# A nanobody against bacterial molybdopterin molybdenumtransferase

The starting design was a nanobody (VHH) of 117 residues that sat against bacterial molybdopterin molybdenumtransferase, mainly through its CDR2 and CDR3 loops.

Target sequence, possibly one domain of the protein: MGIKEINVIRKPRVYVIITGNELVEPGEKLEEGKIYDANSFSLYSALKSAGVEEIETKRVKDDFVEVKKEFYKALEFADIIIFSGGISVGKYDFVRDLMKKERVETIFYRVRQKPGKPLYFGKLNKKLIFALPGNPAAVLVCFYEYVYPAIRALSGFKNIFLPEKEFVLLKEIRKKTDRLWFLKGKIKGNGVLPLDFQESHMLSSFAIADCLILAPRNRKFIKKAEKIKVHLLY

Starting nanobody: QVQLVESGGGLVQPGGSLRLSCAASRSISRFDLWGWYRQAPGKERESVASHFLGSFTNYADSVKGRFTISRDNAKNTVYLQMNSLKPEDTAVYYCTTRDFKTLERSWGQGTQVTVSS

The two are predicted to dock like this:
Amino acid sequence: MGIKEINVIRKPRVYVIITGNELVEPGEKLEEGKIYDANSFSLYSALKSAGVEEIETKRVKDDFVEVKKEFYKALEFADIIIFSGGISVGKYDFVRDLMKKERVETIFYRVRQKPGKPLYFGKLNKKLIFALPGNPAAVLVCFYEYVYPAIRALSGFKNIFLPEKEFVLLKEIRKKTDRLWFLKGKIKGNGVLPLDFQESHMLSSFAIADCLILAPRNRKFIKKAEKIKVHLLY
Amino acid sequence: QVQLVESGGGLVQPGGSLRLSCAASRSISRFDLWGWYRQAPGKERESVASHFLGSFTNYADSVKGRFTISRDNAKNTVYLQMNSLKPEDTAVYYCTTRDFKTLERSWGQGTQVTVSS
């Protein structure tokens, strides 16, 4: 009776569908390929850190028929399906059309109306479907703030969000907007050092980050030595 | 901007019930996270009940089976039904939400719940 139900919960299986054309204009193809490779590595690494052991990552041409085929394979394998990459460029209706055609229940949907970040979350039976932005600066935040808690919830954890703590800011933050920003950070003792997203490739910054710094709304300037909230990645 | 106003707190005898309400200034369908936290004197604020992504409802072990979180979208209100109250449930109870688009978190001012003879 008080068992407390012995909870034999397997970790969720995850299928990542990365879309994009492998053939683009010279030079631009190299950058797009590096962006897709960086997102693939970033998502794989983040999934492993979240405790996922069974991960499939497939790169698929930006073609409705091909993405649909891969989606069917993902449905056979996974508890969580993640779309990432170029589906959203002028084609965000593509994800909506596929989800509608497959009768996925849409829970949250954010469209790109201007330079914004598309984000989709839906369900099909017990399977969770996410479409994350392809922008490397945004994919980490969307993973850790939406996908990570879903993984932990499916794994039976009570505390599903990243731990939130305060640290002493070691370098001032200047924001271009007064909105909430998430910045990669490195923890040093009781302090935190912002990593500069604009000056380094996401891959290198992603690999060394200890946390996401929450640069608060309604402030464009946060002084060195102020206490600031972070979300710990470990 | 979203404002949250809690109500329904008060003094109640052990074994009694209270229903907390949290009225939001705008549609609650915009929140991917909503729930209730509490803070007892001398303790850290702790999660009591939460709902995430329209799919996951979590309760603290100490309240599971006694408390129920719910919402009424038409009234833009979230609720915490608290049954079989115990003295250790005495705390300030806070409503919280997170905006799906911006990830910005909002908190109410809190409402006192006191369980005592």

Residues are numbered sequentially along each chain, not by an antibody scheme. In CDR2, the binder's F52, L53 and F56 covered a largely nonpolar surface, formed by the target's strand residues F108, F121, L128 and F130, helix residues P149, A150, A153 and L154, and loop residues I160 and F161. From CDR1, D32 rested on the target's F108 and L33 on its F161.

In CDR3, F100 and L103 both lay against the target's Y146, and K101 met its R110. The binder's R98 and E104 formed salt bridges with the target's E145 and R217, respectively, while its N58, D61 and K64 gathered around the target's K158.

All structures and outcomes here were computed, and none was measured in an experiment. Each step made a swap in the parent, meaning the best design up to that point, and was judged against it.

## Step 1: G54Y

G54 in CDR2, which only grazed the target's I107 and F108, was replaced by tyrosine. The variant was expected to be a much weaker binder, and the parent stayed.

Y54 packed against I107, but the binder's D32 lost its contact with the target's F108, and its F100 came away from the target's L119. A bulky ring may have nudged the binder out of position, or the loop may have needed a backbone shape that glycine adopts most easily.

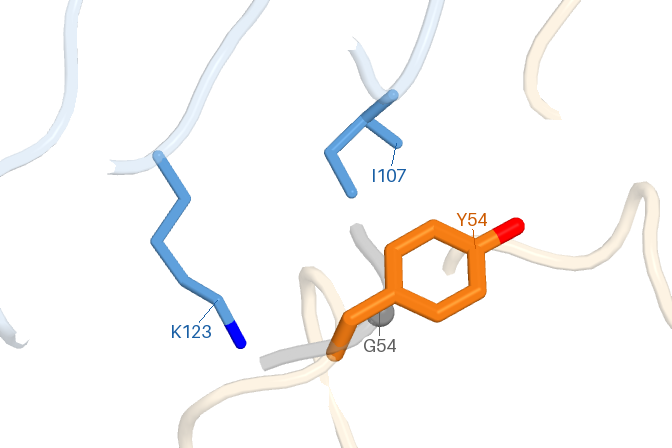
G54Y near the target's I107 and K123, with the old residue in gray, the new side chain in orange and target residues in blue. These views use one predicted model apiece and draw its polar contacts as dashes; the text counts only contacts that most of the models share.

## Step 2: F56D

The ring of F56 in CDR2 lay on the target's L128, A150, A153 and L154. With aspartate in its place, the design was expected to bind far more weakly, and the swap was dropped.

No reliable bound arrangement emerged. Leucine and alanine side chains offer a carboxylate no partner, so the swap probably both removed nonpolar packing and added the cost of pulling a charge out of water.

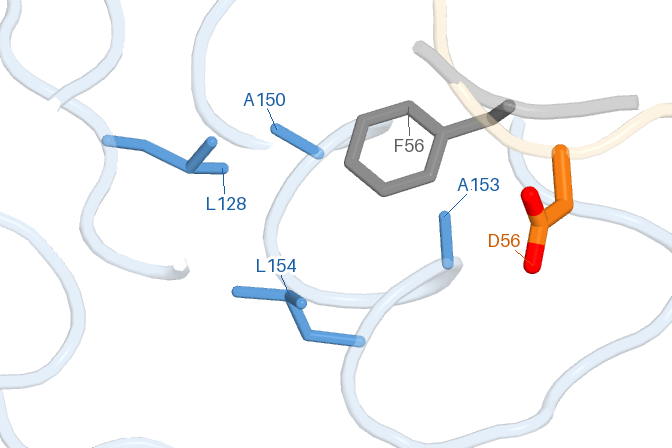
F56D laid onto the parent's pose, beside the target's L128, A150, A153 and L154.

## Step 3: F56A

The same F56 was cut back to alanine, taking its ring off the target's L128 and the adjoining helix. A much weaker binder was expected, so phenylalanine remained.

This variant could not be placed on the target with confidence either. Since alanine brings no charge, the result suggested that losing the ring's nonpolar bulk was enough to undermine the interface.

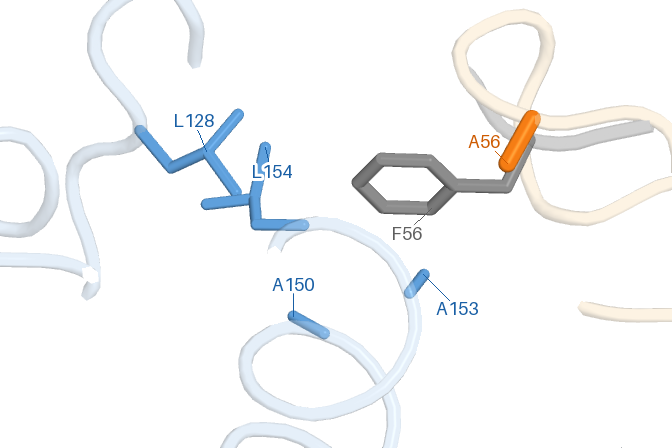
F56A superimposed on the parent's pose, with the target's L128, A150, A153 and L154.

## Step 4: L103D

Aspartate replaced L103 in CDR3, which had touched the target's E145, Y146 and F182. This design was expected to be a far weaker binder than the parent and was set aside.

Its position on the target was too uncertain to give contacts. A plausible cause was repulsion, because the new negative charge would have sat close to the carboxylate of E145.

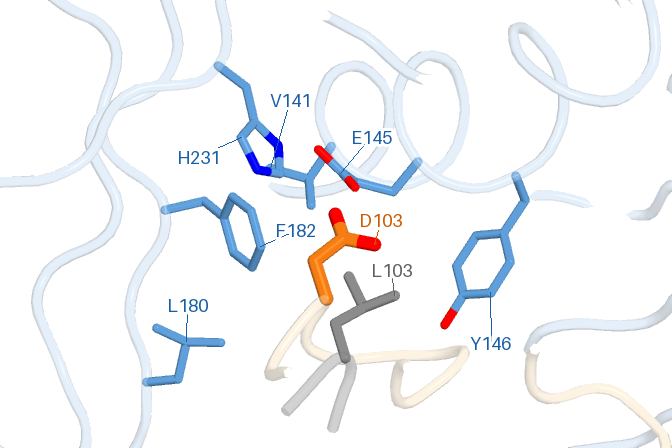
L103D laid onto the parent's pose, among target residues including E145, Y146, L180 and F182.

## Step 5: L53T

L53 in CDR2, nestled against the target's F108, F121 and F130, became threonine. Binding was expected to be much weaker, and the parent kept its leucine.

The prediction did not settle on a trustworthy complex. Threonine is shorter than leucine, branches next to the backbone and carries a hydroxyl, so it probably filled this aromatic patch poorly.

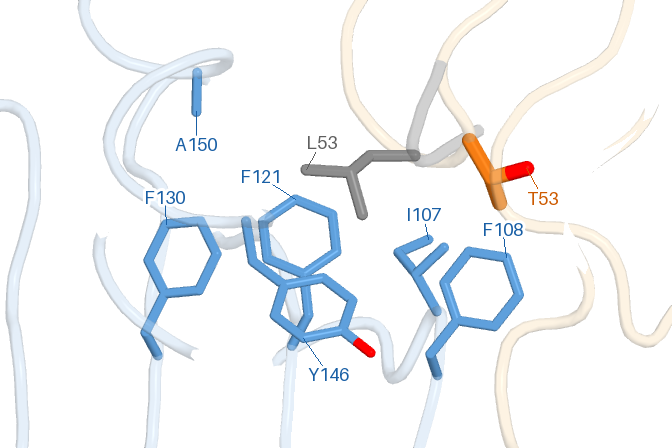
L53T overlaid on the parent's pose, with target residues including F108, F121, F130 and Y146.

## Step 6: E104P

E104 in CDR3 leaned on the target's L180 and R217 and made a salt bridge with the latter. Changing it to proline gave what was expected to be a far weaker binder, which was not carried forward.

There was no dependable pose to inspect. Proline removes the charge and also restricts the backbone, so a lost salt bridge, a distorted loop or both could have been responsible.

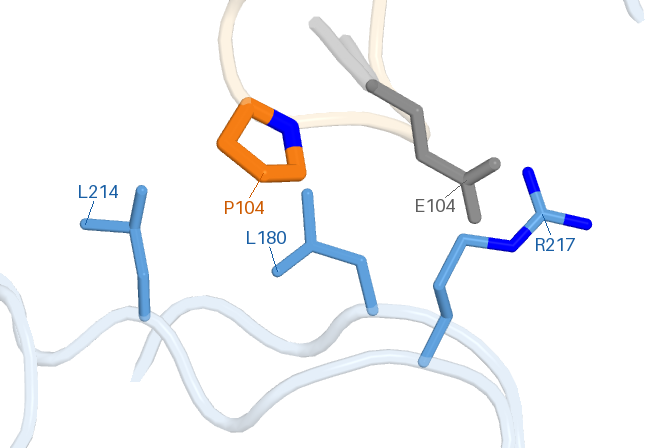
E104P with the target's L180, L214 and R217.

## Step 7: N58L

Leucine took the place of N58 in CDR2, which had made a hydrogen bond to the backbone of the target's K158. The variant was expected to be a stronger binder and became the new parent.

L58 gave up the hydrogen bond and packed against the target's I160. An exposed hydrogen bond often adds little because water can supply the same interaction, so covering a nonpolar side chain was probably the better trade.

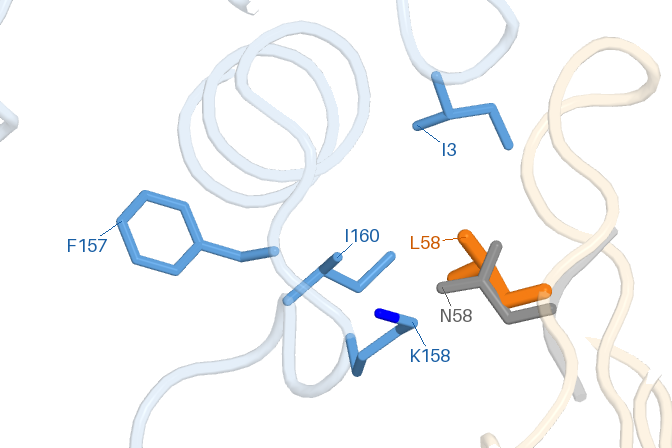
N58L beside the target's I3, F157, K158 and I160.

## Step 8: F100L

In the parent, now carrying N58L, F100 of CDR3 contacted the target's F108, L119 and Y146 and made a backbone hydrogen bond to Y146. It was swapped for leucine. A weaker binder was expected, and F100 was retained.

L100 kept the hydrogen bond and the contact with F108 but no longer packed against L119 or Y146. The binder's D32 and L53 also lost touch with F108. Leucine seemed too small to span the surface that the flat ring had covered.

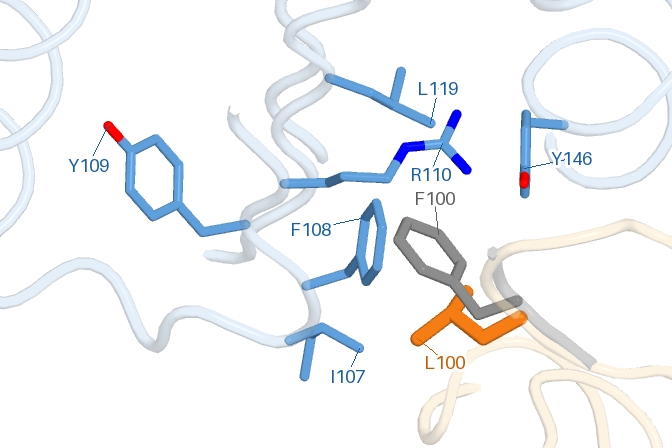
F100L among target residues including F108, Y109, R110, L119 and Y146.

## Step 9: F52D

F52 in CDR2, which sat against the target's P149, I160 and F161, was changed to aspartate. The result was expected to be a much weaker binder, leaving the parent as it was.

No convincing placement was found for the variant. It likely suffered from setting a small charged group against a nonpolar surface that had been covered by a ring.

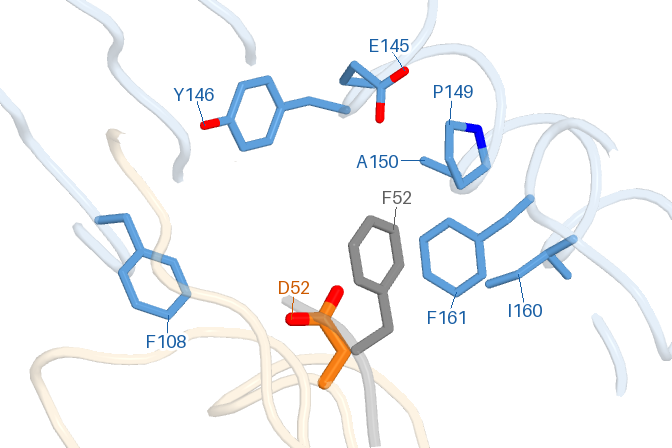
F52D laid onto the parent's pose, with target residues including E145, P149, I160 and F161.

## Step 10: F56Y

Tyrosine added a hydroxyl to the binder's F56, the ring resting on the target's L128, A150, A153 and L154. The design was expected to bind far more weakly and was discarded.

Y56 still reached L128, A153 and L154 but lost A150. Elsewhere, the binder's D32 gained packing against the target's Y146, and its D61 against the target's K158. These modest shifts did not explain the size of the drop. Possibly the nonpolar pocket had neither room nor a partner for the hydroxyl.

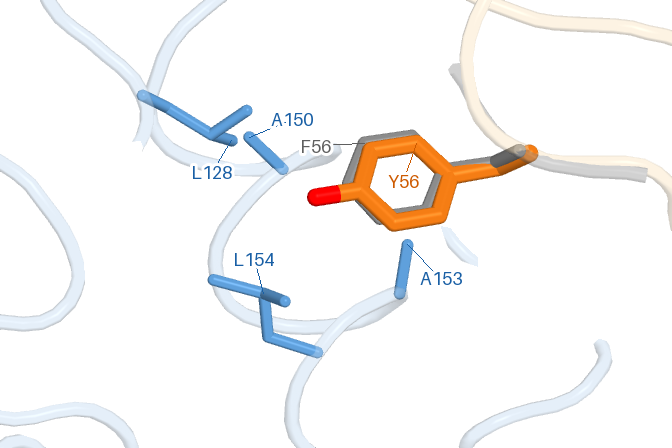
F56Y against the target's L128, A150, A153 and L154.

## Step 11: L33F

L33 in CDR1, in contact with the target's F161, was enlarged to phenylalanine. The variant was expected to bind about as well as the parent, and the swap was not adopted.

F33 reached the target's I160 as well as F161. The binder's F52 also picked up the target's A150, and its R98 the target's F161. The added contacts brought no clear predicted benefit, which suggested that leucine already supplied the useful packing here.

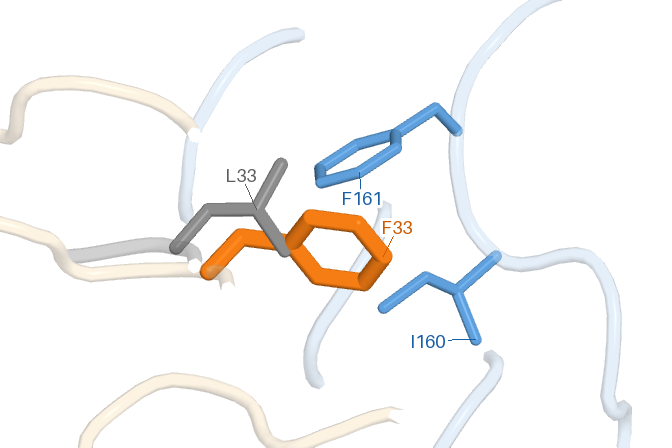
L33F next to the target's I160 and F161.

## Step 12: G54P

Proline was put in place of the binder's G54, which in this parent lightly brushed the target's I107, F108 and K123. Much weaker binding was expected, so glycine stayed.

P54 made closer contact with I107 and F108. Both proline and tyrosine had thus added local packing and fared poorly, pointing to a need for glycine's small size or backbone freedom in this part of CDR2.

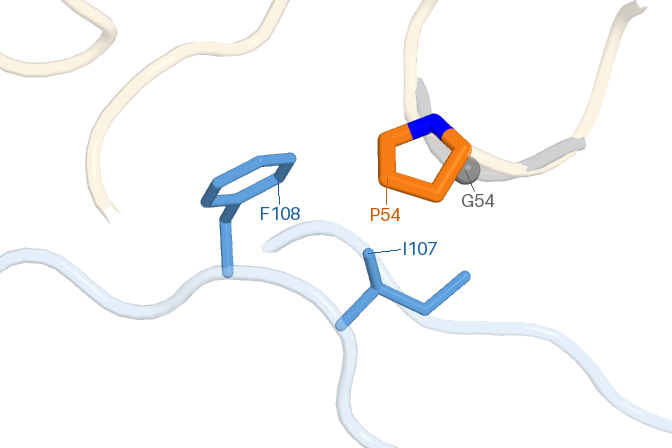
G54P beside the target's I107 and F108.

## Step 13: F56L

The binder's F56, on the target's L128, A150, A153 and L154, was exchanged for leucine. This variant was expected to be a weaker binder and did not replace the parent.

L56 held on to A150 alone, while the binder's S55 gained a contact with the target's K123. The setback was milder than with aspartate, alanine or tyrosine. Together, these swaps implied that the pocket favored a large, wholly nonpolar side chain, with leucine only a partial substitute.

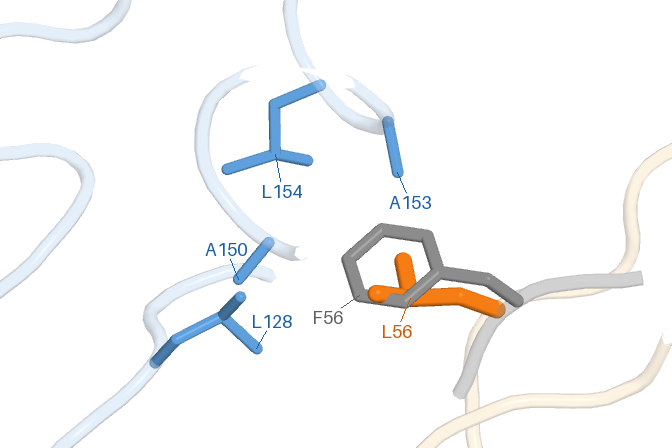
F56L with the target's L128, A150, A153 and L154.

## Step 14: F52W

Tryptophan replaced the binder's F52, whose ring met the target's P149, I160 and F161. Expected binding was essentially unchanged, and the parent kept phenylalanine.

W52 preserved those contacts and added the target's Y146. The binder's D32 and L53 also came against Y146, D32 with a hydrogen bond, while its L103 lost contact with the target's E145. Taken with F52D, this suggested that the site suited an aromatic ring and had space for a larger one without rewarding it.

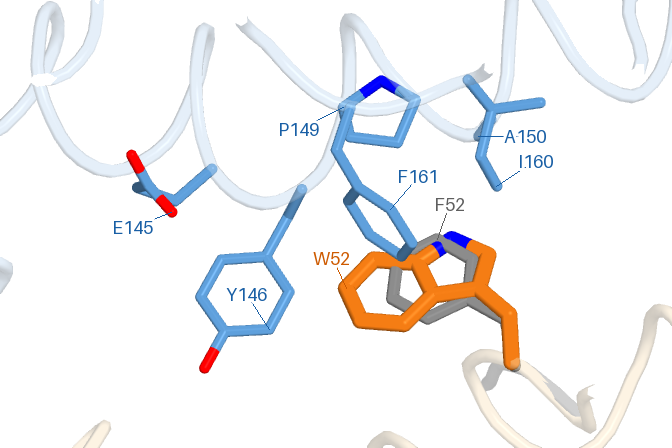
F52W among target residues including Y146, P149, I160 and F161.

## Step 15: L103N

L103 in CDR3, lying against the target's E145, Y146 and F182, was changed to asparagine. The design was expected to be a stronger binder, and it took over as the parent.

N103 stayed against F182 and formed hydrogen bonds with the target's R110 and Y146. The binder's D32 gained packing and a hydrogen bond with Y146, and its F52 reached the target's A150. In exchange, the binder's L53 left the target's F108, and F100 lost its backbone hydrogen bond to Y146. Asparagine and aspartate are nearly the same size, so their opposite outcomes probably reflected the neutral amide's ability to both donate and accept hydrogen bonds without repelling E145.

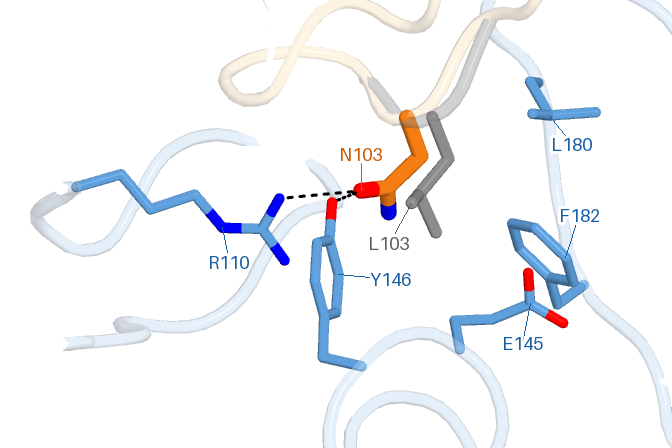
L103N with the target's R110, E145, Y146, L180 and F182.

## The N58L/L103N design

The best design overall carried N58L/L103N. It was expected to be a much stronger binder than the starting nanobody, and its interface was predicted with confidence.

Final nanobody: QVQLVESGGGLVQPGGSLRLSCAASRSISRFDLWGWYRQAPGKERESVASHFLGSFTLYADSVKGRFTISRDNAKNTVYLQMNSLKPEDTAVYYCTTRDFKTNERSWGQGTQVTVSS

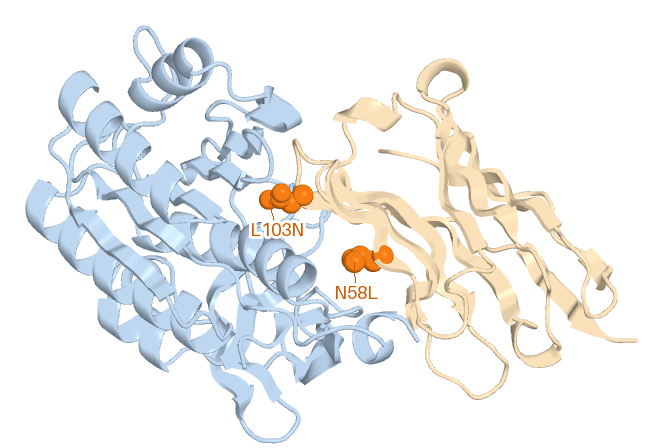
The whole final complex, with the target in pale blue, the binder in pale orange and the side chains changed by N58L/L103N as orange spheres.

## What the predictions favored

The predictions favored a nonpolar CDR2 face on the binder. That meant an aromatic ring at 52 against the target's P149, I160 and F161, leucine at 53 against its F121 and F130, and phenylalanine at 56 between its L128 and the helix. Leucine at 58 extended this face over the target's I160. Glycine was preferred at 54, while position 33 in CDR1 accepted either leucine or phenylalanine.

In CDR3 they favored mixed chemistry: phenylalanine at 100 across the target's F108, L119 and Y146, a neutral amide at 103 for its R110 and Y146, and glutamate at 104 opposite its R217. The binder's R98 still paired with the target's E145 in the final design, although no swap tested it.

The changes to avoid, by these predictions, were a negative charge at binder positions 52, 56 or 103, smaller side chains at 53, 56 or 100, a hydroxyl on the ring at 56, tyrosine at 54, and proline at 54 or 104.